# Mutating a minibinder against a STAS/SEC14 domain-containing protein

The target is a STAS/SEC14 domain-containing protein from Pseudomonadota.

Target sequence: MACELVWEPEGVLSKFSGRISGTEFLDTVARIQSDARYDDARYVIHDLSAVATDEISDAVLTELSILHFGACASCPNCRVVFVTTDAALSERVERILMAPKMKSYDVEIRPTVVEARDWLDTQPQLLRLSDVMGFWSR

Starting binder sequence: NEESEAKARRRRRIARWILNLAELAADIRKEMKDDDDDDDDEELLKSIQKVIEKKEERLKELDQ

Structure prediction before any mutation:
């Protein structure tokens, strides 16, 4: 598995390449969400444009939706963008991560990182708990 | 010290993740009692428990 995490001032870019198993993808998400920098991140961009083969199944995306729901209570400030042109992966992401029961983060799909950043730039900033809960989170 | 405060903040966020997921699981269990048979709900509960276990393990790692 080849994944490069690029932490940026306002968010994180995970760049995947080659063959990606569901376990490897979920481990990357776990590493991101466990990092202290995630607490105030405005976005996660999963760049899958260089992936030749993915095993990101319905079950993997269902687990991701649970991770999003859990994380949203302590990091409500984040949006997620999948960068891919794979129609089958896009259909699975749309169906599973935007399901009515598991609403949490806004999830979007764009064909390139540039377009992902353009979409993020048009979005209003979400509330950070550190900005308001610092007084009451004792 | 700065490192100790960051670790404490991190622990609190993981605890909130666990509580949020536990609350979701409780809501789903109530729904199963009021709803028709739904194998999707049972699989969802299994997935939630799996994530909770991962987060609990992460919490233990922070204490090491």
């Amino acid at each position: 598995m080849a994944c490069e995490l690029v932490w940026e001032p306002e968010g994180v870019l995970s760049k995947f390449s080659g063959r990606i198993s569901g376990t490897e993808f979920l481990d990357t998400v776990a590493r991101i969400q466990s990092d202290a920098r995630y607490d105030d991140a405005r976005y996660v961009i999963h760049d899958l444009s260089a992936v030749a083969t993915d095993e990101i199944s319905d079950a993997v995306l269902t687990e991701l939706s649970i991770l999003h729901f859990g994380a949203c209570a302590s990091c409500p400030n984040c949006r997620v963008v999948f960068v891919t042109t794979d129609a089958a992966l896009s259909e699975r992401v749309e169906r599973i991560l935007m399901a009515p029961k598991m609403k949490s983060y806004d999830v979007e799909i764009r064909p390139t990182v540039v377009e992902a950043r353009d979409w993020l730039d048009t979005q209003p900033q979400l509330l950070r708990l550190s900005d308001v809960m610092g007084f009451w989170s004792r | 010290n700065e490192e100790s405060e960051a670790k404490a903040r991190r622990r609190r966020r993981i605890a909130r993740w666990i509580l949020n997921l536990a609350e979701l699981a409780a809501d789903i269990r109530k729904e199963m009692k009021d709803d028709d048979d739904d194998d999707d709900d049972e699989e969802l509960l299994k997935s939630i428990q799996k994530v909770i276990e991962k987060k609990e393990e992460r919490l233990k790692e922070l204490d090491q």

All structures and binding outcomes described here are computed, not measured in experiments.

1. Binder Asn20, in helix 1, hydrogen-bonds to the backbone of target Phe69 and rests against Phe69 and Ala73. What does N20W do? It is predicted to diminish binding, so the starting design remains the current lead. The mutant cannot be placed reliably on the target, perhaps because an indole is too bulky this close to the target's backbone.

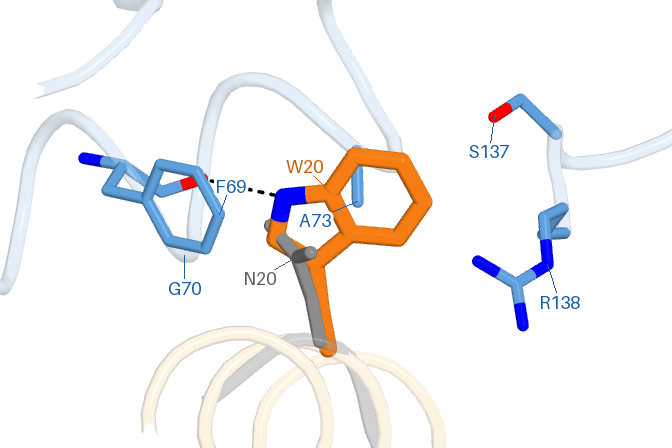
N20W with target Phe69, Gly70 and Ala73, showing the old side chain in gray, the new in orange and target residues in blue. Only one of the repeated predictions is pictured each time, with dashes for its possible hydrogen bonds; only those that persist from model to model count as bonds in the text.

2. Binder Leu21 touches target Ile66 and Gly70, while on helix 2, binder Ile48 touches Ile66 and binder Lys54 forms a salt bridge with target Glu63. How do L21F, I48L and K54Y fare together? Predicted binding is reduced. No dependable complex emerges. Crowding by the rings or loss of the charge pair could be responsible, but the mutations cannot be judged separately.

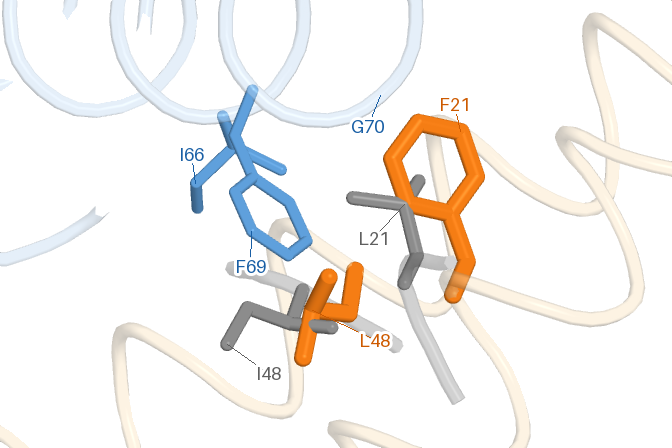
L21F and I48L with target Ile66, Phe69 and Gly70.

3. What if binder Asn20, with its hydrogen bond to the target's Phe69 backbone, becomes another small polar residue through N20T? Predicted binding is essentially unchanged, and Asn20 stays. The mutant's position on the target is uncertain, so contacts cannot explain the result, though a small side chain seems better tolerated here than tryptophan.

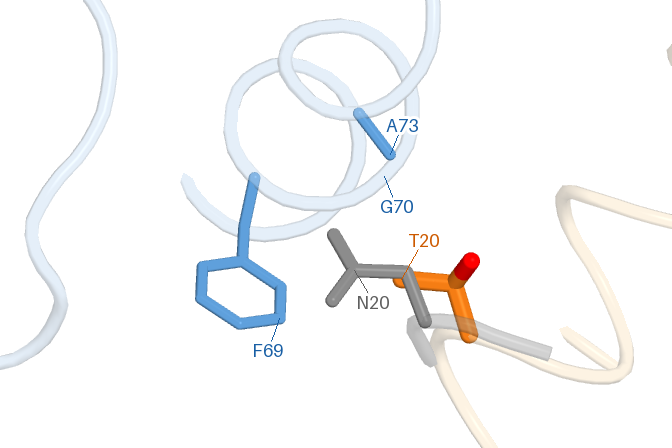
N20T beside target Phe69, Gly70 and Ala73.

4. Binder Arg16 lies against target Ser74, and binder Arg29 has no lasting contact with the target. What follows from R16I with R29A? Predicted binding stays about level, and neither is adopted. Ile16 meets target Ala73, Ser74 and Phe135, and binder Arg9 reaches target Trp136, but binder Lys50 loses its salt bridge to target Glu63. The gains and the loss may cancel.

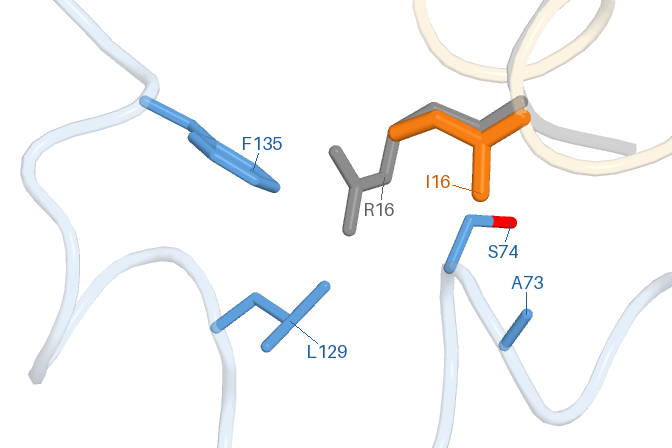
R16I with target Ala73, Ser74, Leu129 and Phe135.

5. Binder Arg10 and Arg13 both form salt bridges with target Asp39. Arg10 also hydrogen-bonds to the target backbone at Gln33 and Ser34, and Arg13 at Ser74, while binder Ser47 only grazes target Ile66. What is the effect of R10L, R13K and S47L? They are predicted to boost binding greatly, and this mutant becomes the current lead. Leu10 rests on Ser34, Lys13 pairs with Asp39 and bonds to the Gln33 backbone, and Leu47 meets target Thr62. Binder Trp17 gains a hydrogen bond to the backbone of target Gly70. A lysine may serve Asp39 better than neighbouring arginines that compete for it, and the leucines add nonpolar contact, but no single mutation can take the credit.

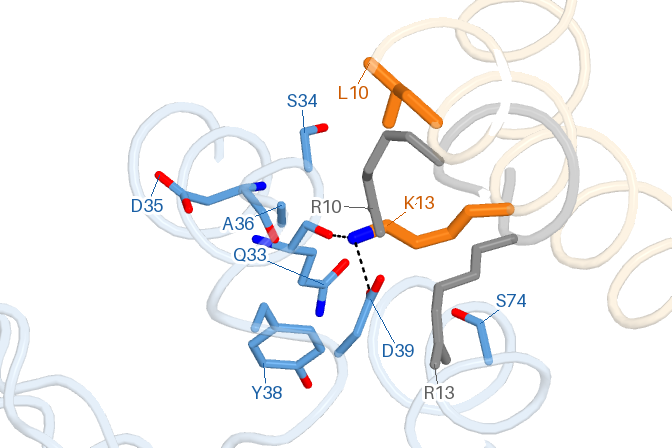
R13K and R10L with target Gln33, Ser34, Asp39 and Ser74.

6. Binder Leu24 sits against target Phe69 and Met102. How does this hydrophobic patch respond to L24F? Predicted binding is reduced. Phe24 touches the same residues, so the contacts offer no explanation. A rigid ring may simply fit less comfortably than leucine.

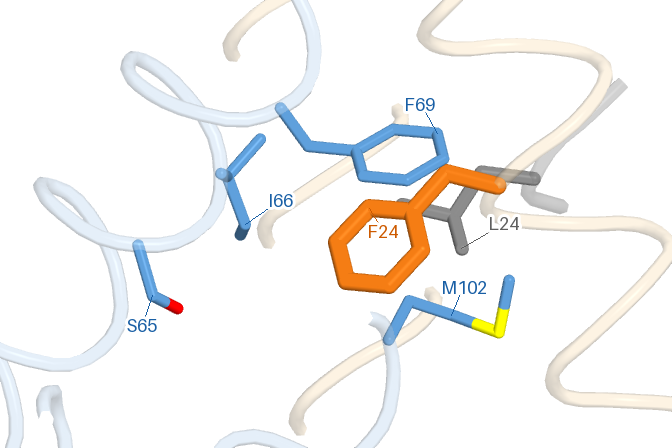
L24F among target Ser65, Ile66, Phe69 and Met102.

7. Binder Asp41 and Lys50 form salt bridges with target Lys101 and Glu63, respectively. What happens with D41Y and K50Y? The pair is predicted to diminish binding. Tyr41 leans on Lys101 and Tyr50 hardly reaches Glu63, while binder Leu47 picks up target Glu63 and Ile66. The added packing probably fails to repay the lost electrostatic attraction.

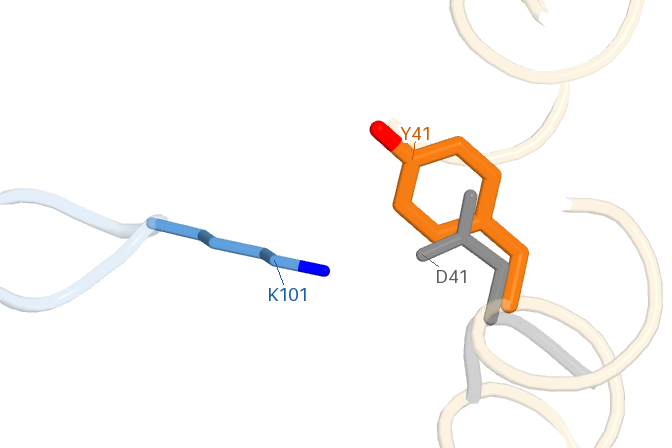
D41Y beside target Lys101.

8. Binder Lys13 pairs with target Asp39 and hydrogen-bonds to the Gln33 backbone. What does K13Q do on its own? Predicted binding is sharply reduced, and the binder has no convincing placement. Glutamine can donate hydrogen bonds but cannot form a salt bridge, which suggests that positive charge is what matters here.

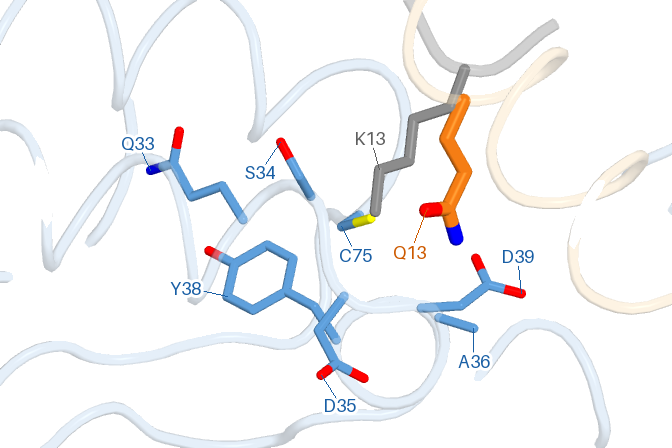
K13Q with target Gln33, Ser34, Asp35 and Asp39.

9. Binder Trp17 covers target Gly70 and Ala71 and hydrogen-bonds to the Gly70 backbone. How does W17N compare? Predicted binding is improved, making this mutant the current lead. Asn17 still touches Gly70 and now hydrogen-bonds to target Ser74, although the salt bridge from binder Lys50 to target Glu63 disappears. Glycine lets a neighbouring helix come close, so a compact polar residue may suit this spot better than an indole.

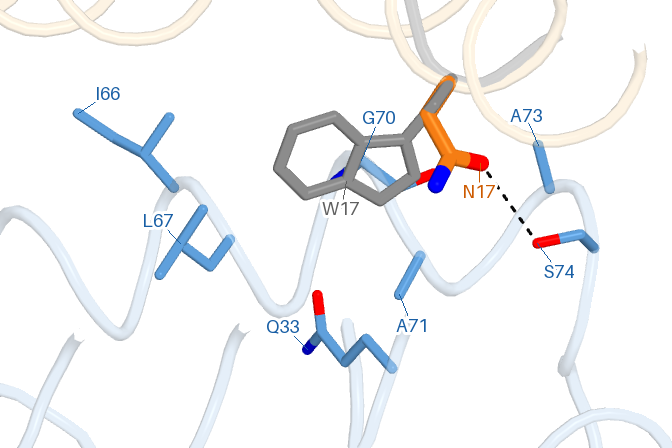
W17N with target Gly70, Ala71 and Ser74.

10. In the current lead, Arg9 forms a salt bridge with target Asp39, Leu47 contacts target Thr62, Glu63 and Ile66, and Lys55 brushes target Leu67. What comes of R9Q, L47E and K55N? Together they are predicted to diminish binding. Gln9 and Asn55 make no persistent contact, and Glu47 keeps Thr62 but puts its negative charge near Glu63. Binder Asn17 also loses its bond to target Ser74, and binder Leu44 leaves target Met102. Charge repulsion and the missing salt bridge are both plausible causes.

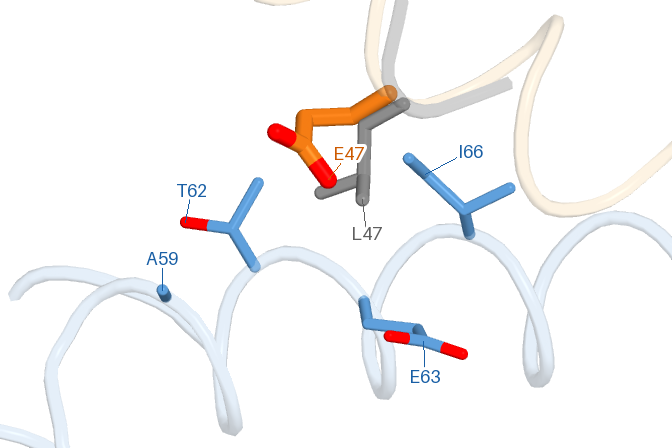
L47E with target Ala59, Thr62, Glu63 and Ile66.

11. Binder Val51 nestles against target Glu63 and Ile66, and binder Lys54 pairs with Glu63. Where do V51N and K54D take the design? Predicted binding is reduced. Asn51 retains only Ile66, and Asp54 has no stable partner. Reversing a charge that faces glutamate is likely to be costly, as is setting an amide against isoleucine, though their shares are unknown.

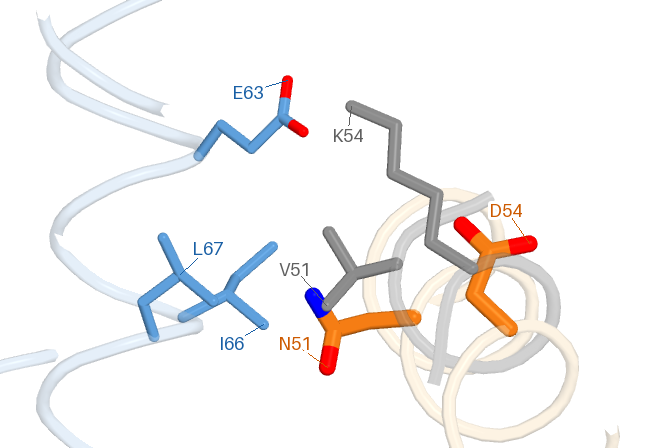
V51N and K54D with target Glu63, Ile66 and Leu67.

12. Binder Lys13 now bonds to the target backbone at Gln33 and Asp35, pairs with Asp39 and touches Ser74. Binder Arg16 lies on target Ala73 and Ser74, and binder Asn17 engages target Gly70 and Ser74. What results from K13Q, R16Q and N17I? They are predicted to diminish binding severely, leaving no trustworthy bound structure. K13Q alone causes a large predicted loss in mutant 8 and could account for this one, so little can be concluded about the other mutations.

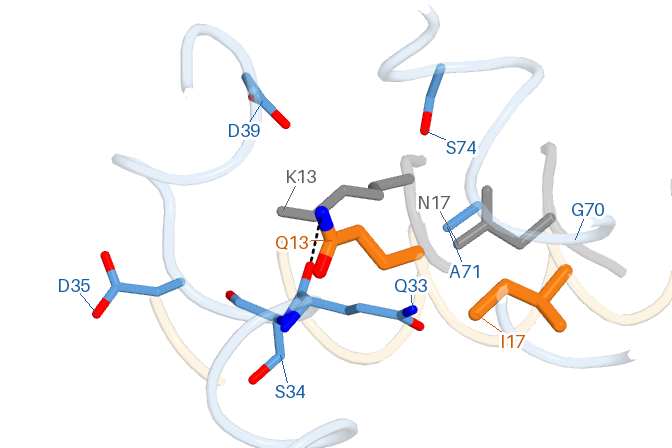
K13Q and N17I with target Gln33, Asp39, Gly70 and Ser74.

13. Binder Asn17 touches target Gly70 and bonds to Ser74, while binder Val51 contacts target Glu63 and Ile66. How does a mutant with N17L and V51M behave? Its predicted binding is greatly reduced, and how it would sit on the target is unclear. Leucine's side chain cannot hydrogen-bond to Ser74, and methionine may be too long for valine's space. Either or both could be at fault.

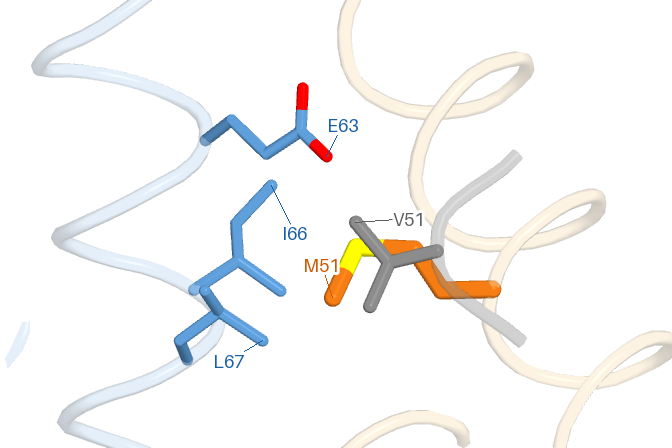
V51M beside target Glu63, Ile66 and Leu67.

14. Binder Lys13 pairs with target Asp39, binder Leu24 contacts target Phe69 and Met102, and binder Leu44 contacts target Ile66 and Met102. What do K13E, L24I and L44F bring? Predicted binding is steeply reduced, with no credible complex to inspect. Glu13 would be expected to repel Asp39, consistent with mutant 8, though the reshaped hydrophobic side chains may contribute.

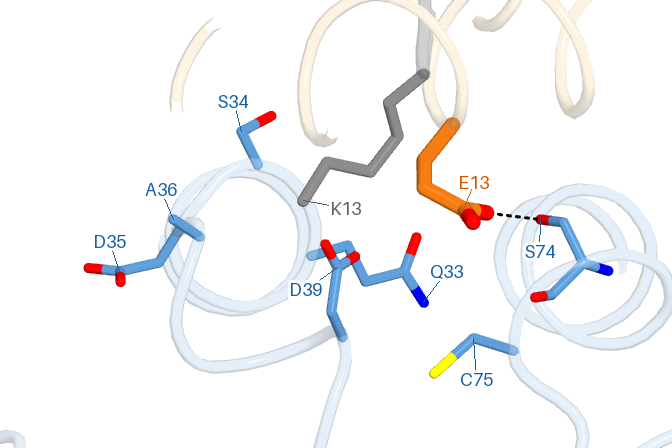
K13E with target Gln33, Asp35, Asp39 and Ser74.

15. Binder Arg16 rests on target Ala73 and Ser74, and binder Ile48 on target Ile66. What is the effect of R16I with I48T? The combination is predicted to boost binding greatly and becomes the current lead. Ile16 contacts target Ala73 and Phe135, and Thr48 keeps Ile66. Binder Lys50 regains its salt bridge with target Glu63, while binder Asp41 loses its own with target Lys101. Isoleucine plausibly suits the nonpolar alanine and phenylalanine, yet it reaches them in mutant 4 without a net gain. The benefit may therefore depend on Thr48, on retaining binder Arg29 or on the mutations adopted since.

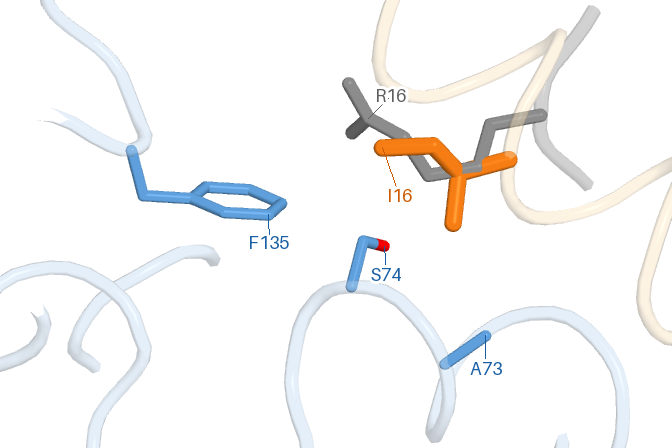
R16I with target Ala73, Ser74 and Phe135.

16. Binder Arg9 lies against target Asp39 and Trp136 and forms a salt bridge with Asp39, whereas binder Ile14 has no regular target contact. How do R9K and I14L fare? Predicted binding is reduced, and the current lead stands. Neither new residue holds a contact with the target. Since lysine keeps the charge, arginine's reach and flat guanidinium group may be what counts, although an indirect effect of I14L cannot be excluded.

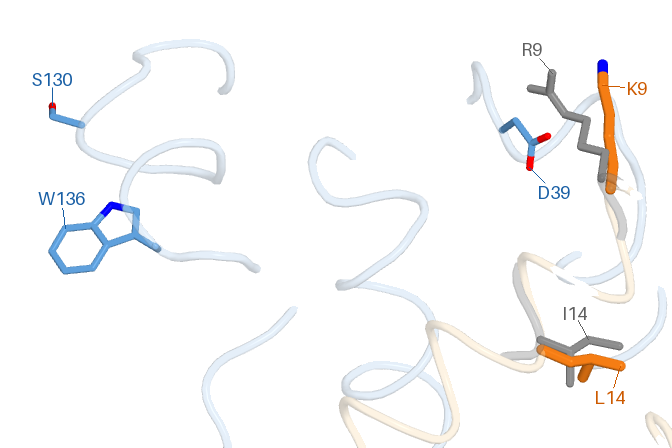
R9K and I14L with target Asp39, Ser130 and Trp136.

The best design overall is mutant 15, which carries R10L, R13K, R16I, W17N, S47L and I48T. Its predicted binding is greatly improved over the start, and its interface is modelled with confidence.

Final binder sequence: NEESEAKARLRRKIAINILNLAELAADIRKEMKDDDDDDDDEELLKLTQKVIEKKEERLKELDQ

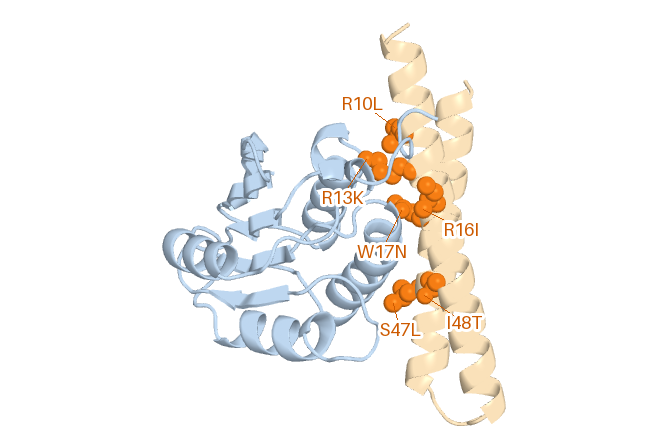
The whole final complex, with the target pale blue, the binder pale orange and side chains that differ from the start as orange spheres.

On binder helix 1, the predictions favor positive charge facing target Asp39, supplied by Lys13, where the evidence is clearest, and by Arg9. They favor compact polar residues, binder Asn17 and Asn20, along the target stretch from Phe69 to Ser74. Aliphatic side chains surround these in the best design: Leu10 on target Ser34, Ile16 on target Ala73 and Phe135, Leu21 on target Ile66 and Gly70, and Leu24 on target Phe69 and Met102.

On helix 2, the favored design sets modestly sized binder residues, Leu44, Thr48 and Val51, around target Ile66. Binder Leu47 covers target Thr62, and binder Lys50 and Lys54 pair with target Glu63.

The predictions argue against removing the charge at binder position 13 and against large aromatic residues at 17, 20 or 24. Less certainly, because those mutations come in groups, they also disfavor acidic residues facing target Asp39 or Glu63, tyrosines in place of salt-bridging residues, and replacements for binder Arg9 or Val51.